Target, a tetratricopeptide repeat protein from Azospirillum: LKAAIGSPTPSPAGNPPVADGDRAAALDACIALAERNRLDPVVHYRLGLLEEELGVGDPIAAFKRALYLDSDFALADYHLALAYWRRGKLAPAQRHFRNARATVAAHDATELVAEGGGLTVAELRSMIDLWFSGEEP

Starting minibinder: NNEKKLLIIIDLIVIIYQKIDMLDPIYNHAMKKIKKAKKKGKKKKAKKIEKKVKKQYKKLKNSLMRRLDRFKKKMKKIAKK

Predicted complex (target, then binder):
Amino acid sequence: LKAAIGSPTPSPAGNPPVADGDRAAALDACIALAERNRLDPVVHYRLGLLEEELGVGDPIAAFKRALYLDSDFALADYHLALAYWRRGKLAPAQRHFRNARATVAAHDATELVAEGGGLTVAELRSMIDLWFSGEEP
Amino acid sequence: NNEKKLLIIIDLIVIIYQKIDMLDPIYNHAMKKIKKAKKKGKKKKAKKIEKKVKKQYKKLKNSLMRRLDRFKKKMKKIAKK
């Protein structure tokens, strides 16, 4: 617990926010939850987050399953775009950033984004816009 | 109960760390585009966009860092009792 909070979050192979054993246990639990709750988009989204952070599994497939179950899941689109971008897949990354932006455009700027930990629509929109920087509004 | 609350707070902290971790690469991506625009002779347009990007990056990073700090404080409070 203390290791999860006190650790900086460098690029991929650095000090993770949680101890490695705890992250492996979290992954196993999330896989089990996904198998028991195959129709819950949140469980697939969380699996994708852990897989991407740990560099294992298939986070793109997990985010896609979340979006299949809930096409209005802006954070799943956002993280799917990041996953494609990290793998050099610029075109799909752009598509999913655009999808996330379109989804949040239908919501009030002060509204909280589902699974965002208190993140507002305005904040998520700004994060997406940062990626498209160099494009005029 | 406190154990369940603590696990939820840890999940929120991890999510915020992931967002902060991706801001620097996204910012660098944007700065590369701006550098290309300057080389193509669009210096005034690129400088205007550069100022906007730096302001957006600073605002986002500060907001996420404040949220992280609040969650860390909340977690420490729950862990003490």

All structures and binding changes here are computed from predicted interfaces, not measured.

## Mutant 1

I10->L and P25->F in the binder's first helix, with F71->H in its second, rank worse than the starting design. Neither sequence docks reliably, so contacts cannot explain the difference. The start remains the template, the best design so far.

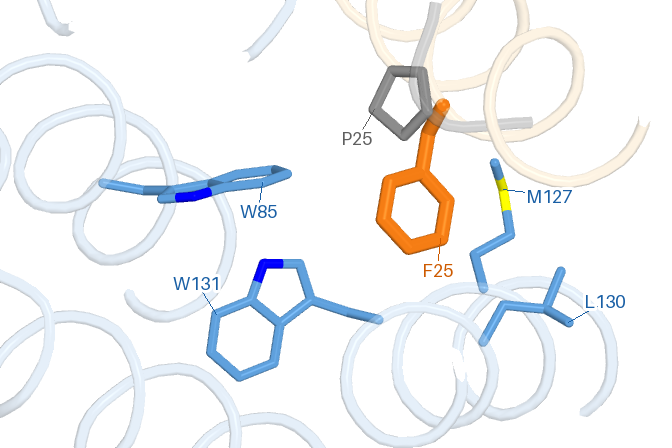
P25->F near target W85 and W131, with the old binder laid onto the new pose (old side chain gray, new orange, target blue). The close-ups each come from a single predicted structure, whose polar contacts are dashed; a bond that most other predictions lack is treated as absent in the text.

## Mutant 2

L60->F and S63->I, both in helix 2, are expected to reduce affinity. The binder's placement is still uncertain, leaving the cause unclear, and both changes are dropped.

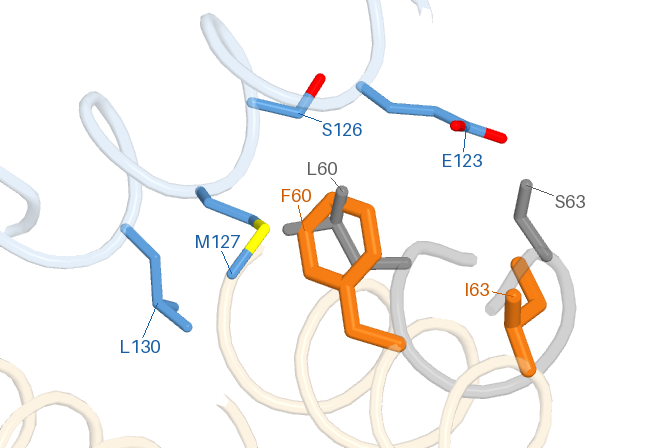
L60->F and S63->I near target E123, S126 and M127.

## Mutant 3

With I10->E and M22->Q in helix 1, the design ranks far better and becomes the template. A defined pose appears, in which Q22 hydrogen bonds to target Y78 and rests against both that residue and target L82. Glutamine can offer a polar partner that methionine largely cannot. E10 makes no lasting contact, though replacing an exposed hydrophobic group could also help. The two effects cannot be separated.

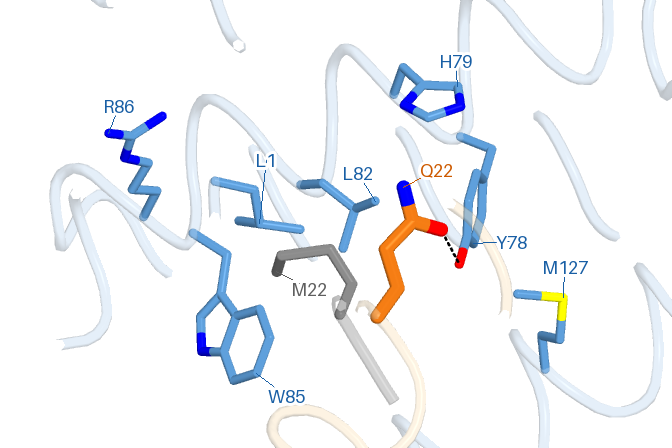
M22->Q near target Y78, H79 and L82.

## Mutant 4

L23->W, I34->D and K45->G rank far worse, and the template stays. In helix 1, L23 lies against target M127 and I34 against target G134, while K45 in helix 2 only grazes target P137. The mutant has no reliable pose. Tryptophan may be too bulky, and aspartate and glycine both tend to weaken helices.

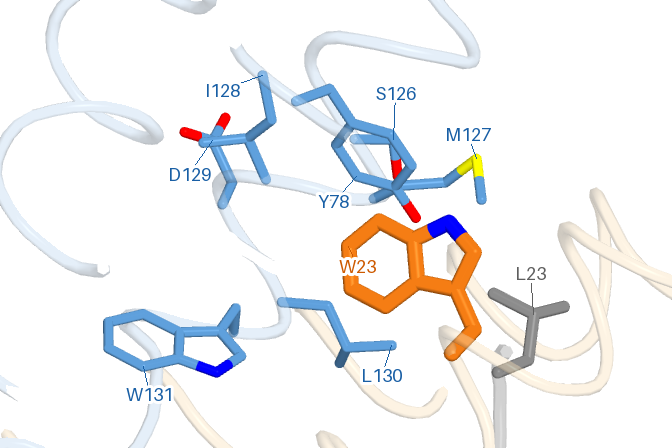
L23->W near target M127 and L130, with the mutant laid onto the earlier pose.

## Mutant 5

Together, H29->F, L64->F and F71->Y are expected to enhance affinity, and all are carried forward. F29 keeps the histidine's contacts with target W85 and W131 and adds target G6. L64 only brushes target L119 and E123, whereas F64 sits firmly against them and reaches target M127. Y71 turns a slight touch on target G117 into a backbone hydrogen bond, presumably through its hydroxyl.

Elsewhere, binder K19 gains target L119 and binder Y57 loses target L130. Fuller hydrophobic coverage and the new bond are plausible contributors.

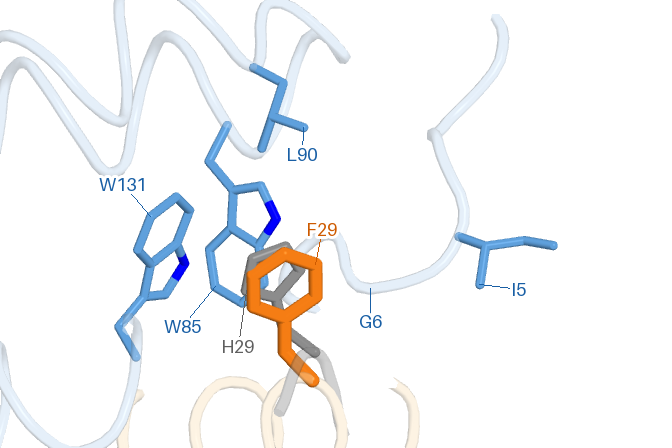
H29->F near target G6, W85 and W131.

## Mutant 6

Y27->F, K33->R and V53->A leave the ranking about level, so the template is unchanged. F27 leans more fully on target L130, while the smaller A53 in helix 2 nearly lets go of it. R33 retains lysine's hydrogen bond to the target W131 backbone but not the one to target S133. Binder Q56 also loses its bond to target S126. Gains and losses may cancel.

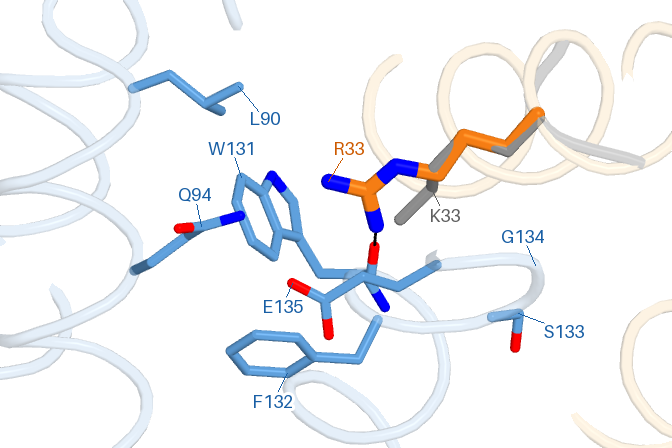
K33->R near target W131, S133 and E135.

## Mutant 7

Little change in affinity is expected from K45->R, I49->G and F64->M in helix 2, and none is kept. R45 gains a faint contact with target P137, and G49 gives up one with target G134. M64 loses target E123 but still covers target L119 and M127, suggesting that a flexible hydrophobic chain can stand in for the ring. Several other contacts rearrange.

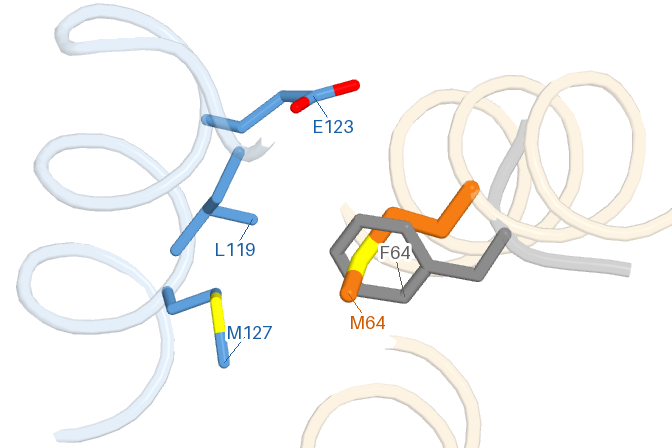
F64->M near target L119, E123 and M127.

## Mutant 8

The combination L12->F, I13->F and L60->F ranks far worse and is discarded. In the template, L12 in helix 1 lies against target loop residue G117, I13 has no stable contact, and L60 nestles against target E123, S126 and M127. The mutant cannot be placed with confidence, perhaps because rings crowd the spaces that leucine fits.

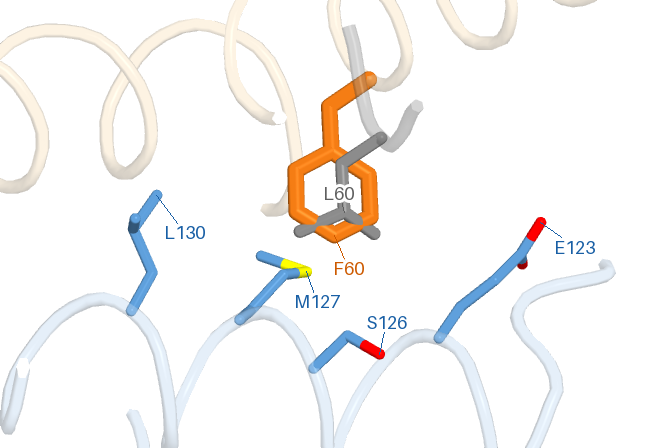
L60->F near target E123, S126 and M127.

## Mutant 9

L12->F, L60->E and R67->Q are expected to reduce affinity sharply, and the template stands. No dependable pose remains. R67 in helix 2 normally forms a salt bridge with target E123 and a hydrogen bond to the target G118 backbone. Removing its charge while placing a glutamate beside that same acid is probably unfavorable, although L12->F may also contribute.

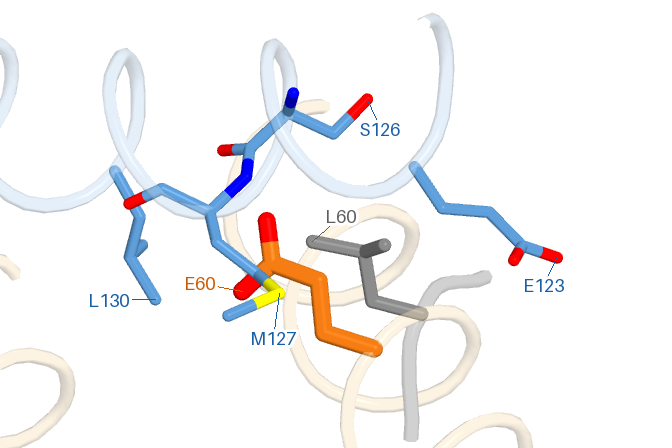
L60->E near target E123, S126 and M127.

## Mutant 10

With L60->Y, F64->Y and Y71->R along helix 2, the design ranks far worse and is set aside. Its docking is unresolved. The tyrosines may push hydroxyls into the hydrophobic patch around target M127, and arginine may fail to reproduce the bond from Y71 to target G117.

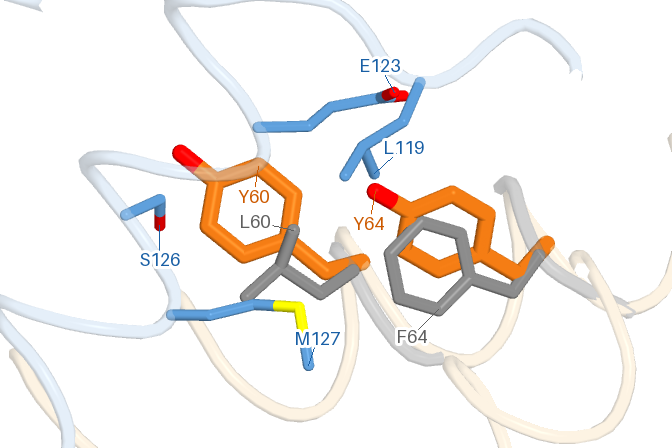
L60->Y and F64->Y near target L119, E123 and M127, with the mutant laid onto the earlier pose.

## Mutant 11

Y17->M, K19->G and A30->K in helix 1 rank far worse, so they are not retained. The pose shifts, and position 17 trades target G14 and P16 for target L1. G19 loses the lysine's hydrogen bond to target H79 and its contacts with target L119 and M127.

Where A30 simply touches target S133, K30 bonds to the backbone of target W131 and S133 and forms a salt bridge with target E135. However, binder K33 loses those same backbone bonds, and binder F29 leaves target W131. The new lysine seems largely to displace existing interactions.

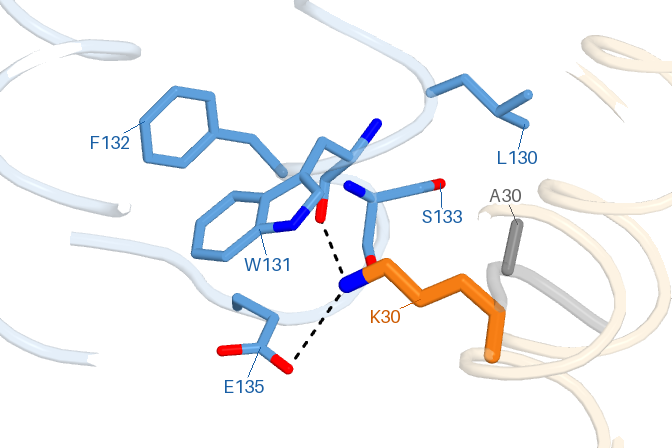
A30->K near target W131, S133 and E135.

## Mutant 12

A large drop in affinity is expected for L12->F, L23->F and K33->E, which are all dropped. The pose becomes uncertain. Unlike lysine, glutamate cannot donate hydrogen bonds to the backbone of target W131 and S133, and target E135 may repel it. The rings could also be too large beside target G117 and M127.

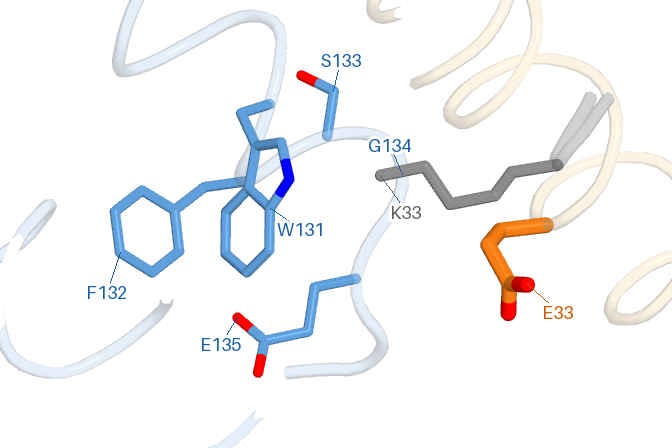
K33->E near target W131, S133 and E135.

## Mutant 13

D21->E, Y27->W and F64->Y rank far worse, leaving the template in place. There, D21 hydrogen bonds to target S11 and Y27 skims target L130. The mutant has no trustworthy pose. Both mutants carrying Y64 fare badly, hinting that a hydroxyl is unwelcome by target L119 and M127, but neither tests it alone.

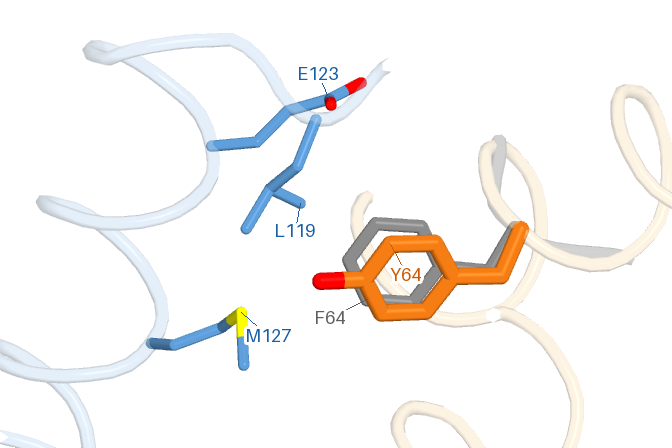
F64->Y near target L119, E123 and M127.

## Mutant 14

L12->I, I26->A and S63->H are expected to reduce affinity greatly and are not carried forward. I12 has only a weak hold on target G117. In helix 1, I26 spans target W85, L130 and W131, but the shorter A26 misses target W85. H63 preserves the serine's hydrogen bond to target E123 and adds close contact with it.

The pose moves, costing binder K33 its backbone bonds and binder I15 its contact with target G117. An underfilled hydrophobic site at position 26 is one possible cause.

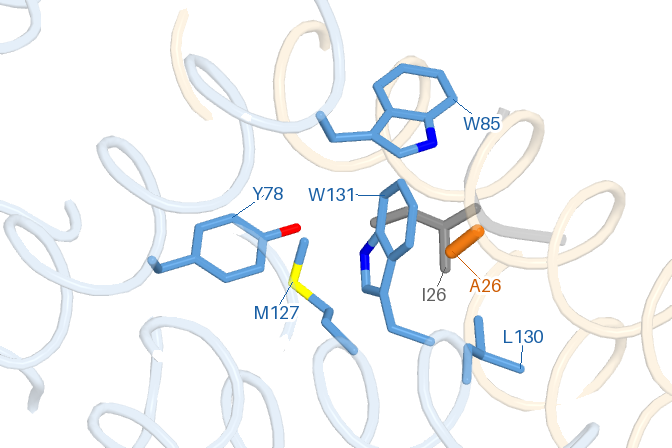
I26->A near target W85, L130 and W131.

## Mutant 15

L12->N, I26->E and A30->I rank far worse, and the template is kept. No credible placement emerges. Burying a glutamate among target W85, L130 and W131 would be costly. Asparagine also removes hydrophobic surface facing target G117, and isoleucine may crowd target S133.

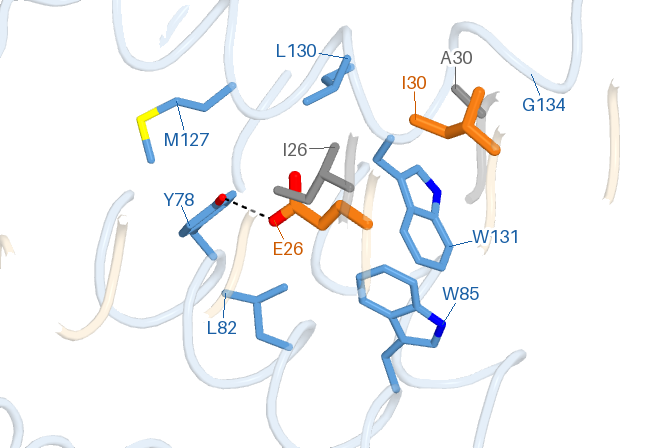
I26->E and A30->I near target W85, L130 and W131.

## Mutant 16

K19->Q, D21->E and P25->M are expected to enhance affinity, making this the new template. Q19 exchanges the hydrogen bond to target H79 for one to the target G116 backbone, keeping target L119 but releasing target M127. E21 loses the bond to target S11. M25 stays against target W85 and drops target P8. Elsewhere, binder R67 settles against target G118 and binder I15 leaves target G116.

The contacts alone do not explain the gain. Replacing a proline within helix 1 may steady it, and the new backbone bond may help. Since E21 is accommodated here, it is a less likely cause of the result for mutant 13.

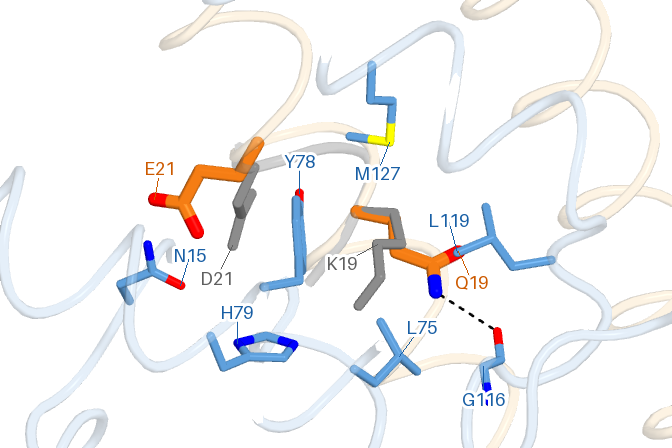
K19->Q and D21->E near target H79, G116 and L119.

## Mutant 17

I26->V, F29->Y and Y71->I rank about the same, so the template holds. V26 still reaches target W85, L130 and W131, and Y29 stays against both tryptophans, suggesting that similar side chains suffice. I71 loses the bond to target G117, which therefore seems dispensable in this combination. Binder I15 also leaves that glycine, while binder L23 gains target M127.

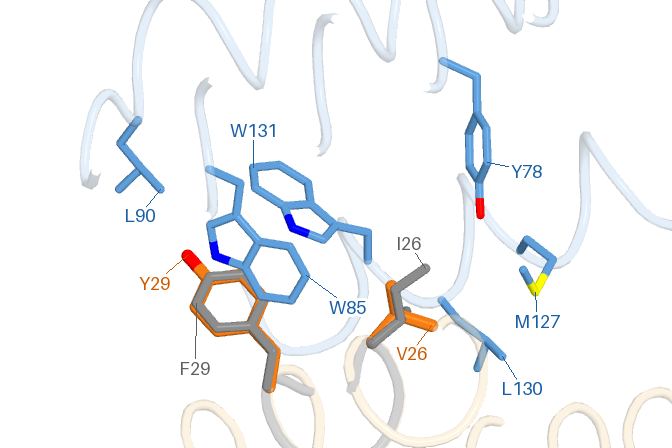
I26->V and F29->Y near target W85, L130 and W131.

## What the predictions favor

The best design is mutant 16, which ranks far better than the start and has a confidently predicted interface. It carries I10->E, K19->Q, D21->E, M22->Q, P25->M, H29->F, L64->F and F71->Y.

Final sequence: NNEKKLLIIEDLIVIIYQQIEQLDMIYNFAMKKIKKAKKKGKKKKAKKIEKKVKKQYKKLKNSFMRRLDRYKKKMKKIAKK

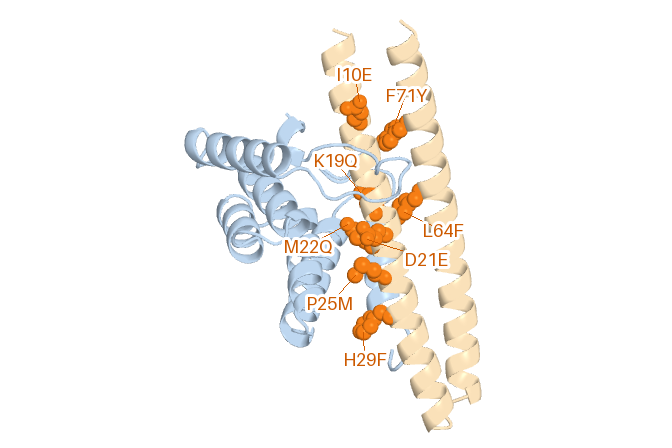
The final complex, with the target pale blue, the binder pale orange and side chains that differ from the start as orange spheres.

Because the changes come in groups, individual preferences are inferences. The predictions favor hydrophobic cover for two target patches. Target W85, L130 and W131 take a branched residue at binder position 26 (I or V), an aromatic at 29 (F or Y) and methionine at 25. Target L119 and M127 take F or M at 64, with L60 alongside.

Polar partners surround these patches: binder Q22 for target Y78, K or R at 33 for the target backbone near W131, and S63 and R67 for target E123. The target's G116–G118 loop offers backbone bonds to binder Q19 and Y71 and a resting place for binder L12 and I15.

The changes to avoid are those found only in mutants that rank worse: acids at 26, 33 or 60, alanine at 26, glycine at 19, aromatics at 12, 23 or 60, larger residues at 30, tyrosine at 64, and loss of the positive charge at 67.